# Side-chain substitutions in a minibinder against the prefoldin alpha subunit

The target was the alpha subunit of prefoldin from Cryptococcaceae.

Target sequence: MANISNTSTFLPVDQAQKDQRQQMFSAHLQNQLLPELEGIRQALGKVEFDISEYEDLQNKLDQLAKLDKNESIESLIELGAGVWVESRIFDTQNITLDLGFDIHMDMTLGEAKEYVEKKMTVLKKKRDNLSQKEEFLVWEVGQFHGALSQEQDKPILQV

Starting binder sequence: SAEMAFGGLDLTGDTEEELETTIERLEILYDLYSANPSPDSQQVARDARFAIAKLRRALREKRAQ

Backbone model:
């Protein structure tokens, strides 16, 4: 029954089990791991874009904070056809933030700086967590790829 | 190393289902790599086991509310 033909006894069953595992691992990689990794990378890109936008806003708020209370900002508004209109902004101490989703908030310059600082802290924590999750998924994907290569390239000798 | 990658993970935002799915994936990796006696494969199995233990702790904490 279990003579010297361990190889021939287990070969068709072992090969069928190996083929089924390879199909399951490949389907898991394609249908779950790689889509999840792409989702994490897209979320990272959005968070990093948001951080960059808030950094730009923070710089602009710092510039506005340097103005005296009675100073104004002059700008040129293009109307088209080479025509420009001079405009002047008199209130530099109150701003309206666009929070998205049709939500706007009026606040003082100090309130806006505090809001941006808090938002940046939350976003950077989210970025760091997503980055760690990406690193973990990349490690996972690498191990599944390595497992598929090992099963194809060399038989495993048990000791 | 996998210990560096796993040690910093904040799992408090994950749902029970997300934790269970990740544990299942790592159990598959553990079974596959633990059967290979090479030192590199045994290290991957050890790393998977460490990650599973961390995830199971997070899952217990999530279930306890």
């Amino acid at each position: 029954m279990a003579n010297i033909s361990n190889t021939s006894t287990f070969l068709p069953v072992d090969q069928a089990q190996k083929d089924q595992r390879q199909q399951m691992f490949s389907a898991h990689l394609q249908n779950q791991l790689l889509p999840e990794l792409e989702g994490i990378r897209q979320a990272l890109g959005k968070v990093e874009f948001d951080i960059s936008e808030y950094e730009d806003l923070q710089n602009k708020l710092d510039q506005l904070a340097k103005l005296d209370k009675n100073e104004s900002i002059e700008s040129l508004i293009e109307l088209g056809a080479g025509v420009w209109v001079e405009s002047r902004i008199f209130d530099t101490q109150n701003i309206t933030l666009d929070l998205g989703f049709d939500i706007h908030m009026d606040m003082t310059l100090g309130e806006a700086k505090e809001y941006v600082e808090k938002k940046m802290t939350v976003l950077k924590k989210k970025r760091d967590n997503l980055s760690q999750k990406e690193e973990f998924l990349v490690w996972e994907v690498g191990q599944f790829h390595g497992a598929l290569s090992q099963e194809q390239d060399k038989p495993i000798l048990q000791v | 190393s996998a210990e560096m990658a796993f040690g910093g993970l904040d799992l408090t935002g994950d749902t029970e289902e997300e934790l269970e799915t990740t544990i299942e994936r790592l159990e598959i990796l553990y079974d596959l790599y633990s059967a290979n006696p090479s030192p590199d494969s045994q290290q991957v199995a050890r790393d998977a086991r460490f990650a599973i233990a961390k995830l199971r702790r997070a899952l217990r904490e999530k279930r306890a509310q």

The structures and binding effects described here, however plausible, were computed rather than measured.

## 1. V44T

In short, V44T was predicted to bind worse than the starting design, which remained the reference. V44, in the binder's third helix, had rested against target Q143. Threonine kept valine's branched shape but replaced a methyl group with a hydroxyl, so the site may have preferred a nonpolar surface. The variant could not be placed reliably on the target, leaving that inference unchecked.

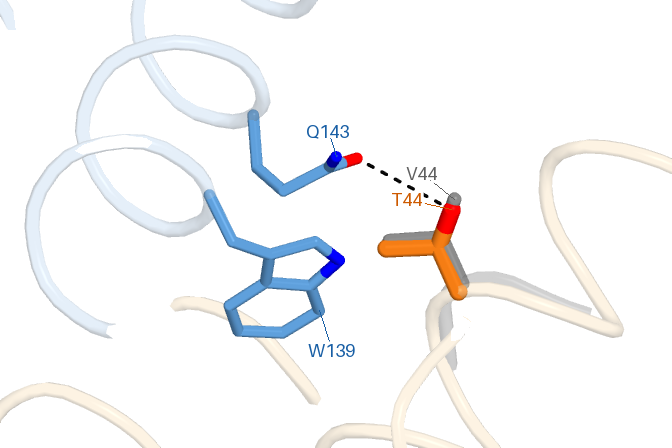
V44T, with the old side chain in gray, the new one in orange, and target W139 and Q143 in blue. In every panel, a dashed line is a polar contact in that particular model; the text follows the consensus of the predictions, so the two can differ.

## 2. T22I

With T22I, the binder was expected to hold the target less strongly, and the substitution was not kept. T22, in the second helix, had lain against target F136. Isoleucine might ordinarily suit an aromatic neighbor, but no dependable model of the complex emerged. Either the added bulk or the missing hydroxyl could have been responsible.

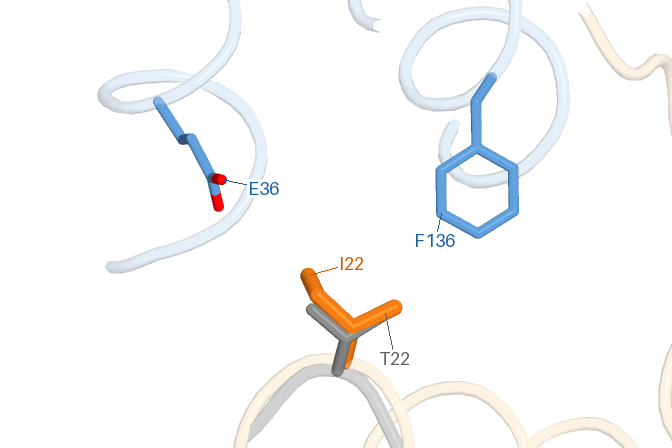
T22I, laid onto the earlier design's pose, with target E36 and F136.

## 3. A51L

A51L greatly improved predicted affinity, and this variant became the reference. From the third helix, A51 had only grazed target F136, whereas leucine reached both F136 and W139. The longer hydrocarbon side chain probably filled a gap beside these rings and shielded their surfaces from water.

Neighboring contacts also adjusted. Binder F6 gained target E135 and binder R25 gained target F144, while binder L26 and L29 lost their contacts with target E140 and W139, respectively.

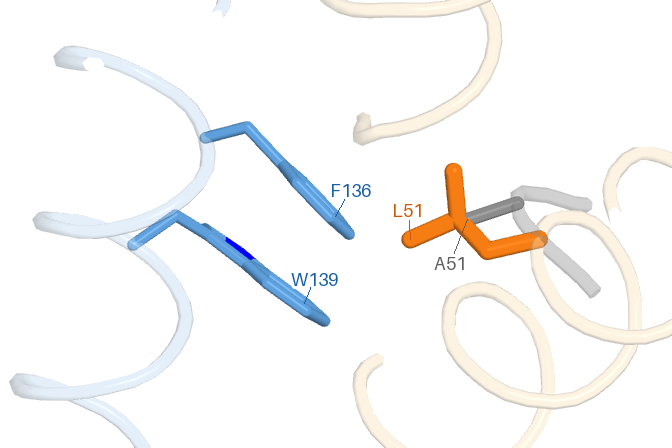
A51L beside target F136 and W139.

## 4. A5L

After A5L, the complex was predicted to form about as readily as before, and alanine was retained. Both side chains at this first-helix position merely brushed target Q132. The extra hydrophobic surface apparently found nothing to bury itself against.

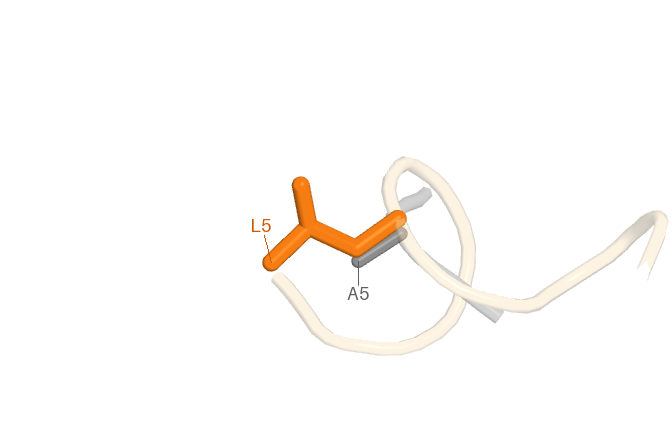
A5L, with no target residue near enough to be drawn.

## 5. R25L

R25L fell far short of the reference in predicted binding and was set aside. In the second helix, R25 had formed salt bridges with target E36 and E140, hydrogen-bonded to Q32, and leaned on L33 and F144. Leucine kept target F144 and met M24, F25 and H28, but could replace none of the polar interactions.

Binder D14 and E18 now lay near the like charge of target E36, although E18 gained a backbone hydrogen bond with target Q32. Binder T22, I28 and L32 lost contacts with target F136, H28 and F25, respectively. The acidic patch seemed to need a positive partner, for which new nonpolar packing was poor compensation.

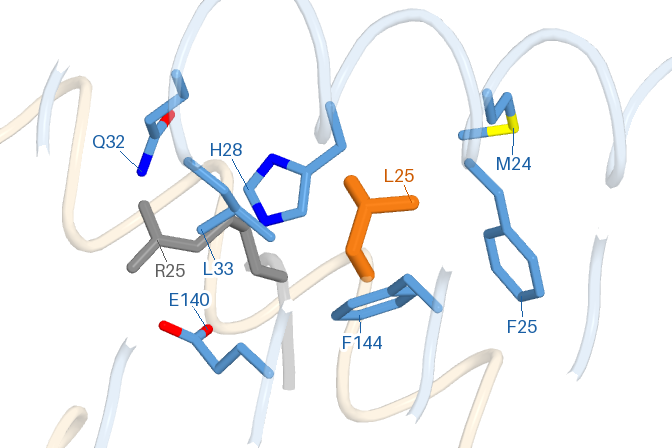
R25L among target M24, F25, H28, Q32, L33, E140 and F144.

## 6. V44H

V44H brought a steep decline in computed affinity, and the reference stood. The third-helix valine had contacted target Q143, but histidine lay against target M105 in a different binding arrangement. A larger, more polar ring may have been hard to accommodate at the original site. Together with V44T, this suggested a preference for a compact, nonpolar side chain.

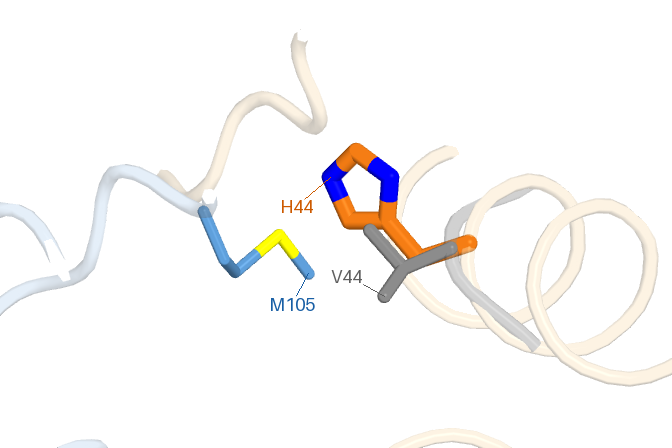
V44H near target M105, with the old binder laid onto the new pose.

## 7. L26S

The prediction for L26S was weaker binding, so leucine stayed. L26, in the second helix, had packed against target F136, while serine made only glancing contact with target E140. The short, polar side chain probably left part of the aromatic surface uncovered without supplying a useful hydrogen bond in return.

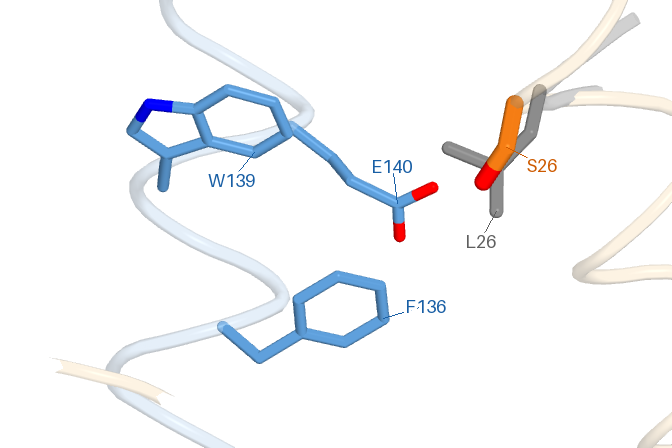
L26S with target F136, W139 and E140.

## 8. N36D

Carrying N36D, the binder was expected to bind about as strongly as the reference, which was kept. Asparagine and aspartate at this loop position both scarcely reached target Q150. The added negative charge formed no salt bridge, consistent with a peripheral site that contributed little.

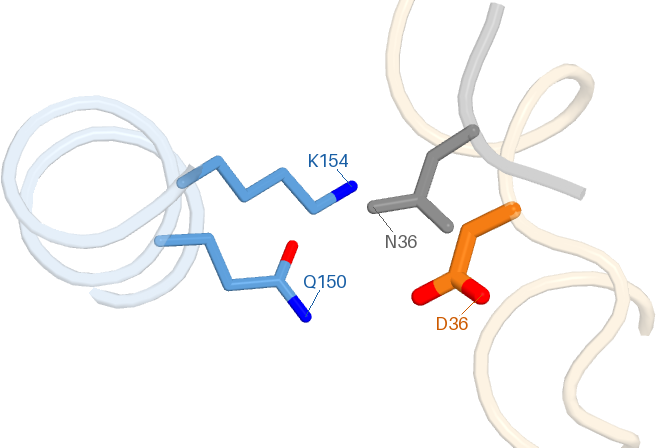
N36D near target Q150 and K154.

## 9. Y33N

Y33N roughly maintained predicted affinity and was not carried forward. Y33, in the second helix, had lain against target Q143 and A147 and hydrogen-bonded to their backbone. Asparagine made no persistent contact, and the salt bridge between binder R25 and target E36 also disappeared. The contacts did not explain why these losses cost so little.

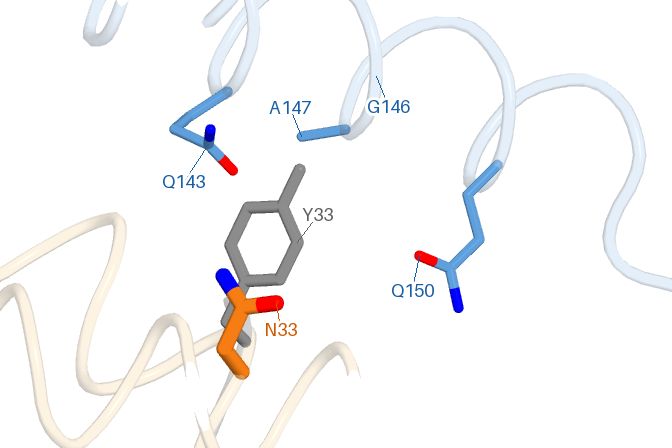
Y33N alongside target Q143, G146, A147 and Q150.

## 10. L29S

With L29S, the complex was predicted to form far less readily, and the reference was unchanged. L29 had extended from the second helix onto target Q143 and F144. The serine variant yielded no trustworthy binding geometry, so its contacts were unknown. Loss of hydrophobic packing in the middle of the binding face was a reasonable interpretation.

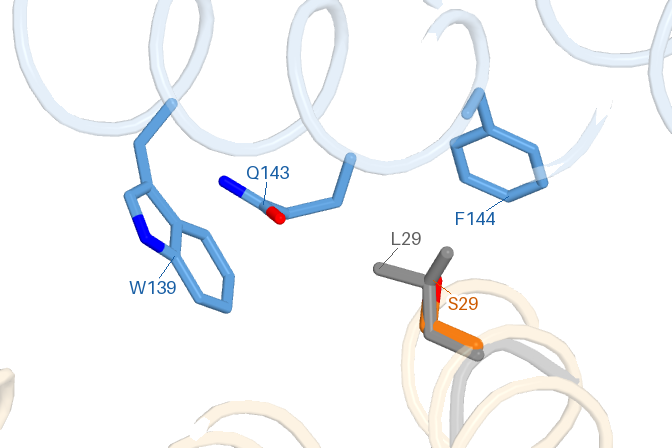
L29S, superimposed on the earlier design's pose, with target W139, Q143 and F144.

## 11. L9Y

L9Y performed much like the reference in predicted binding, and leucine was retained. This loop residue had contacted target Q132, K133 and F136; tyrosine kept the latter two as the binder shifted.

Binder A2 and A5 gained contacts with target W139 and F136, respectively, and binder D10 gained a backbone hydrogen bond with target N129. In exchange, binder F6, T22 and R25 lost target E135, F136 and F144, respectively. The gains and losses may have approximately canceled.

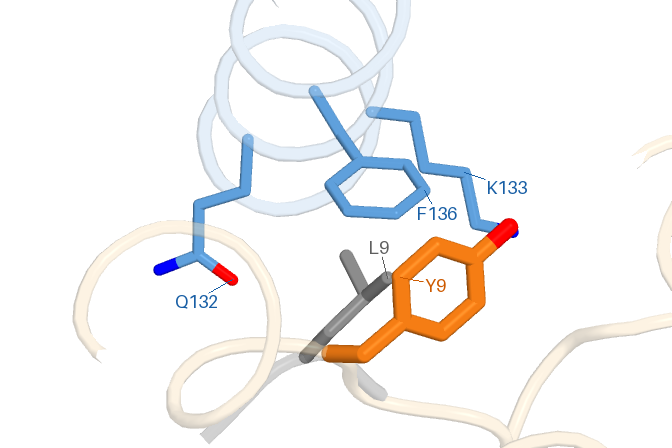
L9Y with target Q132, K133 and F136.

## 12. F6I

Computed affinity dropped sharply with F6I, which was not adopted. F6, in the first helix, had spanned target E135, F136 and W139, whereas isoleucine reached only F136. Binder R25 also lost target F144, and binder Y33 lost its hydrogen bond to the backbone of target A147.

New contacts from binder A2 and L29 to target W139, and a backbone hydrogen bond between binder D10 and target N129, did not compensate. Hydrophobicity alone thus appeared insufficient: a broad, flat ring probably matched this aromatic patch better than a branched chain.

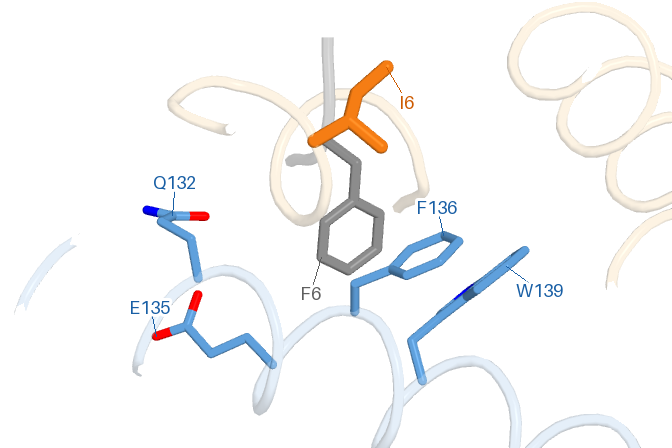
F6I beside target Q132, E135, F136 and W139.

## 13. L32D

For L32D, the prediction was better binding, and it joined A51L in the new reference. L32, in the second helix, had touched target R21, F25 and A147. Aspartate gave up A147, kept F25 and formed a salt bridge with R21. Binder R25 also gained target H28, and binder L29 regained target W139. Pairing with the nearby positive charge was plausibly one way to use this site better than leucine had, although the neighboring adjustments may have shared in the gain.

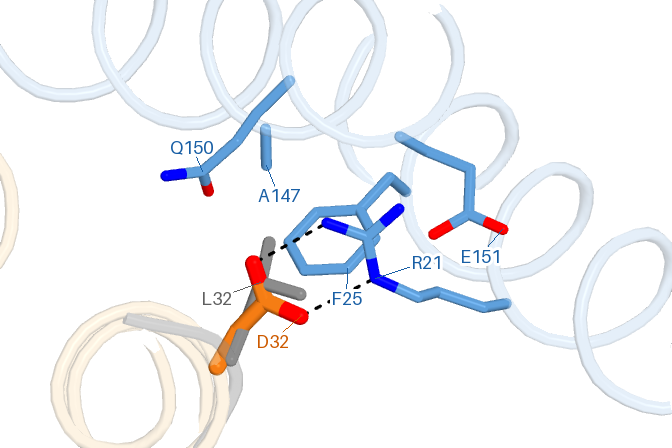
L32D among target R21, F25, A147, Q150 and E151.

## 14. I28A

The I28A binder was expected to hold the target about as strongly as the reference and did not replace it. I28, in the second helix, had contacted target M24, F25, H28 and F144. Alanine retained only F25, and binder D32 came near the like charge of target E151. The contacts gave no clear reason for this tolerance; extensive packing did not necessarily make a residue important.

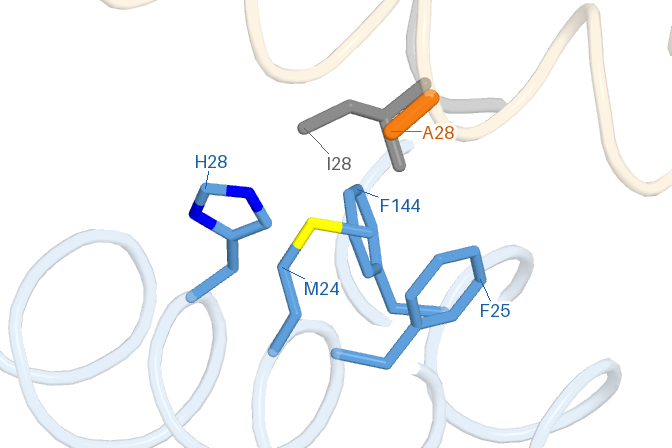
I28A with target M24, F25, H28 and F144.

## 15. D32F

Under D32F, predicted affinity was essentially maintained, and aspartate stayed. Phenylalanine lost the salt bridge to target R21, but preserved the contact with F25 and extended across target A147, Q150 and E151. Broader packing apparently made up for the missing charge pair, suggesting that two quite different chemistries could serve this second-helix position.

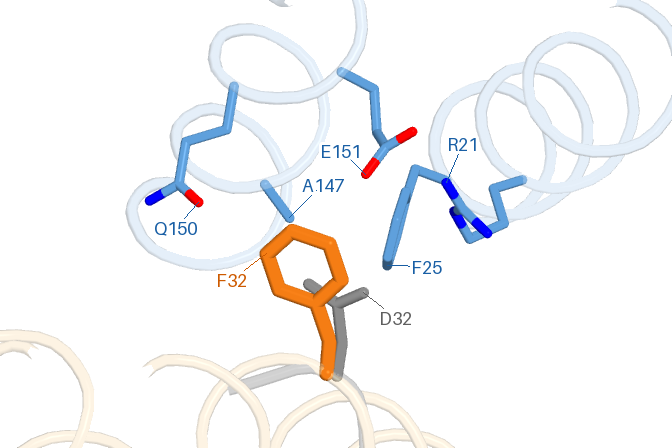
D32F among target R21, F25, A147, Q150 and E151.

## 16. M4A

Following M4A, the modelled complex formed about as readily, and the reference stood. Neither methionine nor alanine at this first-helix position had a lasting contact with the target. Both residues generally suit helices, so shortening the side chain probably disturbed little.

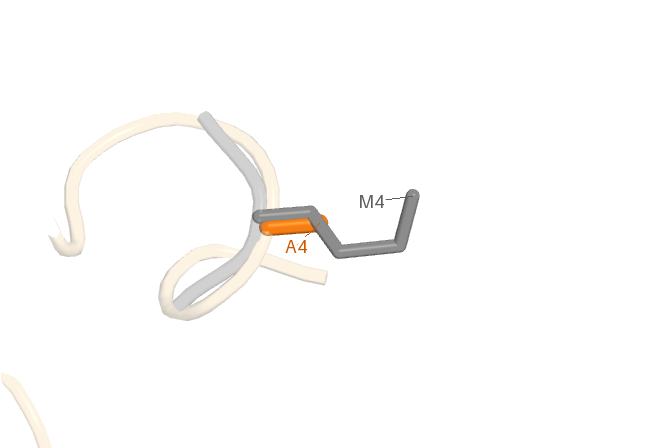
M4A, with no target residue within drawing distance.

## 17. L26Y

L26Y underperformed the reference in predicted binding and was not retained. The second-helix leucine had by now been resting on both target F136 and W139. Tyrosine left F136, lay against target W139, E140 and F144, and hydrogen-bonded to E140.

Binder A5 gained target E135 and W139, and binder R25 gained target M24. However, binder F6 lost target E135, and binder L9 lost target Q132 and K133. The larger ring may have won its contacts at its neighbors' expense. With serine also unfavorable, the position seemed best suited to a medium-sized hydrophobic residue.

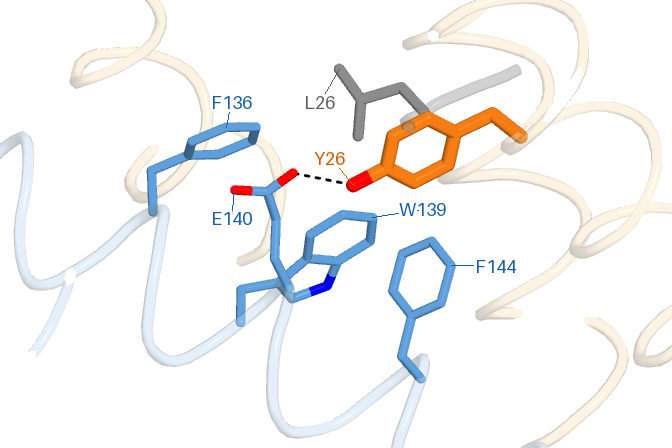
L26Y beside target F136, W139, E140 and F144.

## 18. T21A

T21A produced no appreciable departure from the reference in computed affinity, and threonine was kept. Both side chains only skimmed target Q32 from the second helix, so threonine's hydroxyl and methyl groups probably added little to recognition.

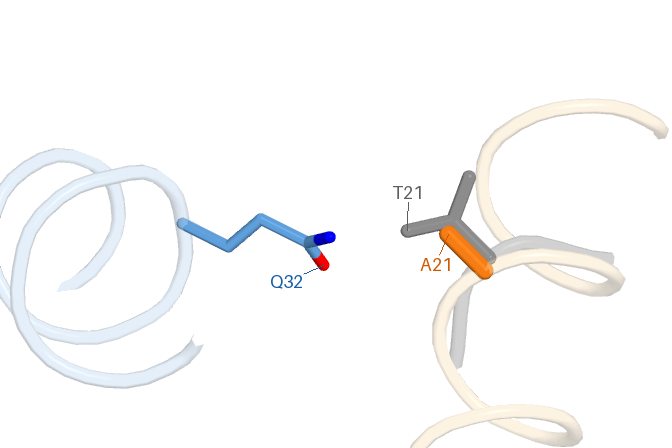
T21A near target Q32.

## The final design and the target's preferences

The best design carried A51L/L32D. It was predicted to bind far better than the starting design, and its interface was modelled with confidence.

Final binder sequence: SAEMAFGGLDLTGDTEEELETTIERLEILYDDYSANPSPDSQQVARDARFLIAKLRRALREKRAQ

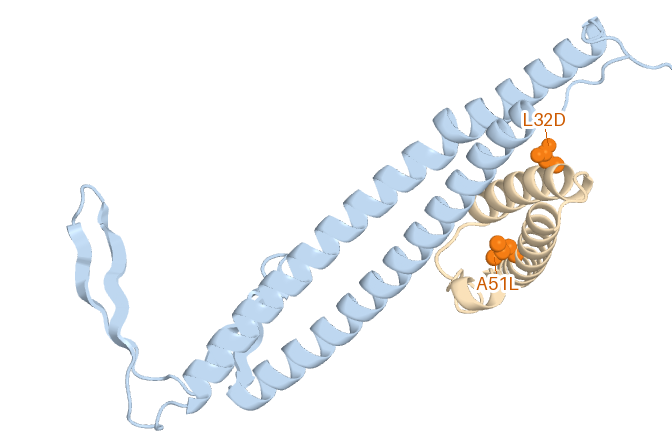
The whole final complex, with the target in pale blue, the binder in pale orange, and the side chains changed by A51L/L32D as orange spheres.

The predictions favored well-fitted hydrophobic coverage of target F136, W139 and F144. On the binder, this meant an aromatic ring at position 6 and leucines at 26, 29 and 51, supported by a compact, nonpolar valine at 44 against target Q143. They also favored arginine at binder position 25, opposite target E36 and E140. At binder position 32, aspartate paired with target R21 improved on leucine, and a more broadly packed phenylalanine served about as well as aspartate.

Binder positions 4, 5, 21 and 36, which had little or no target contact, tolerated the single substitutions tried, as did the more closely engaged positions 9, 28 and 33. The changes to avoid, according to the predictions, were trading the binder's R25 charge or F6 ring for an aliphatic side chain, shrinking L26 or L29 to serine, making V44 polar, and introducing the bulk of isoleucine at 22 or tyrosine at 26.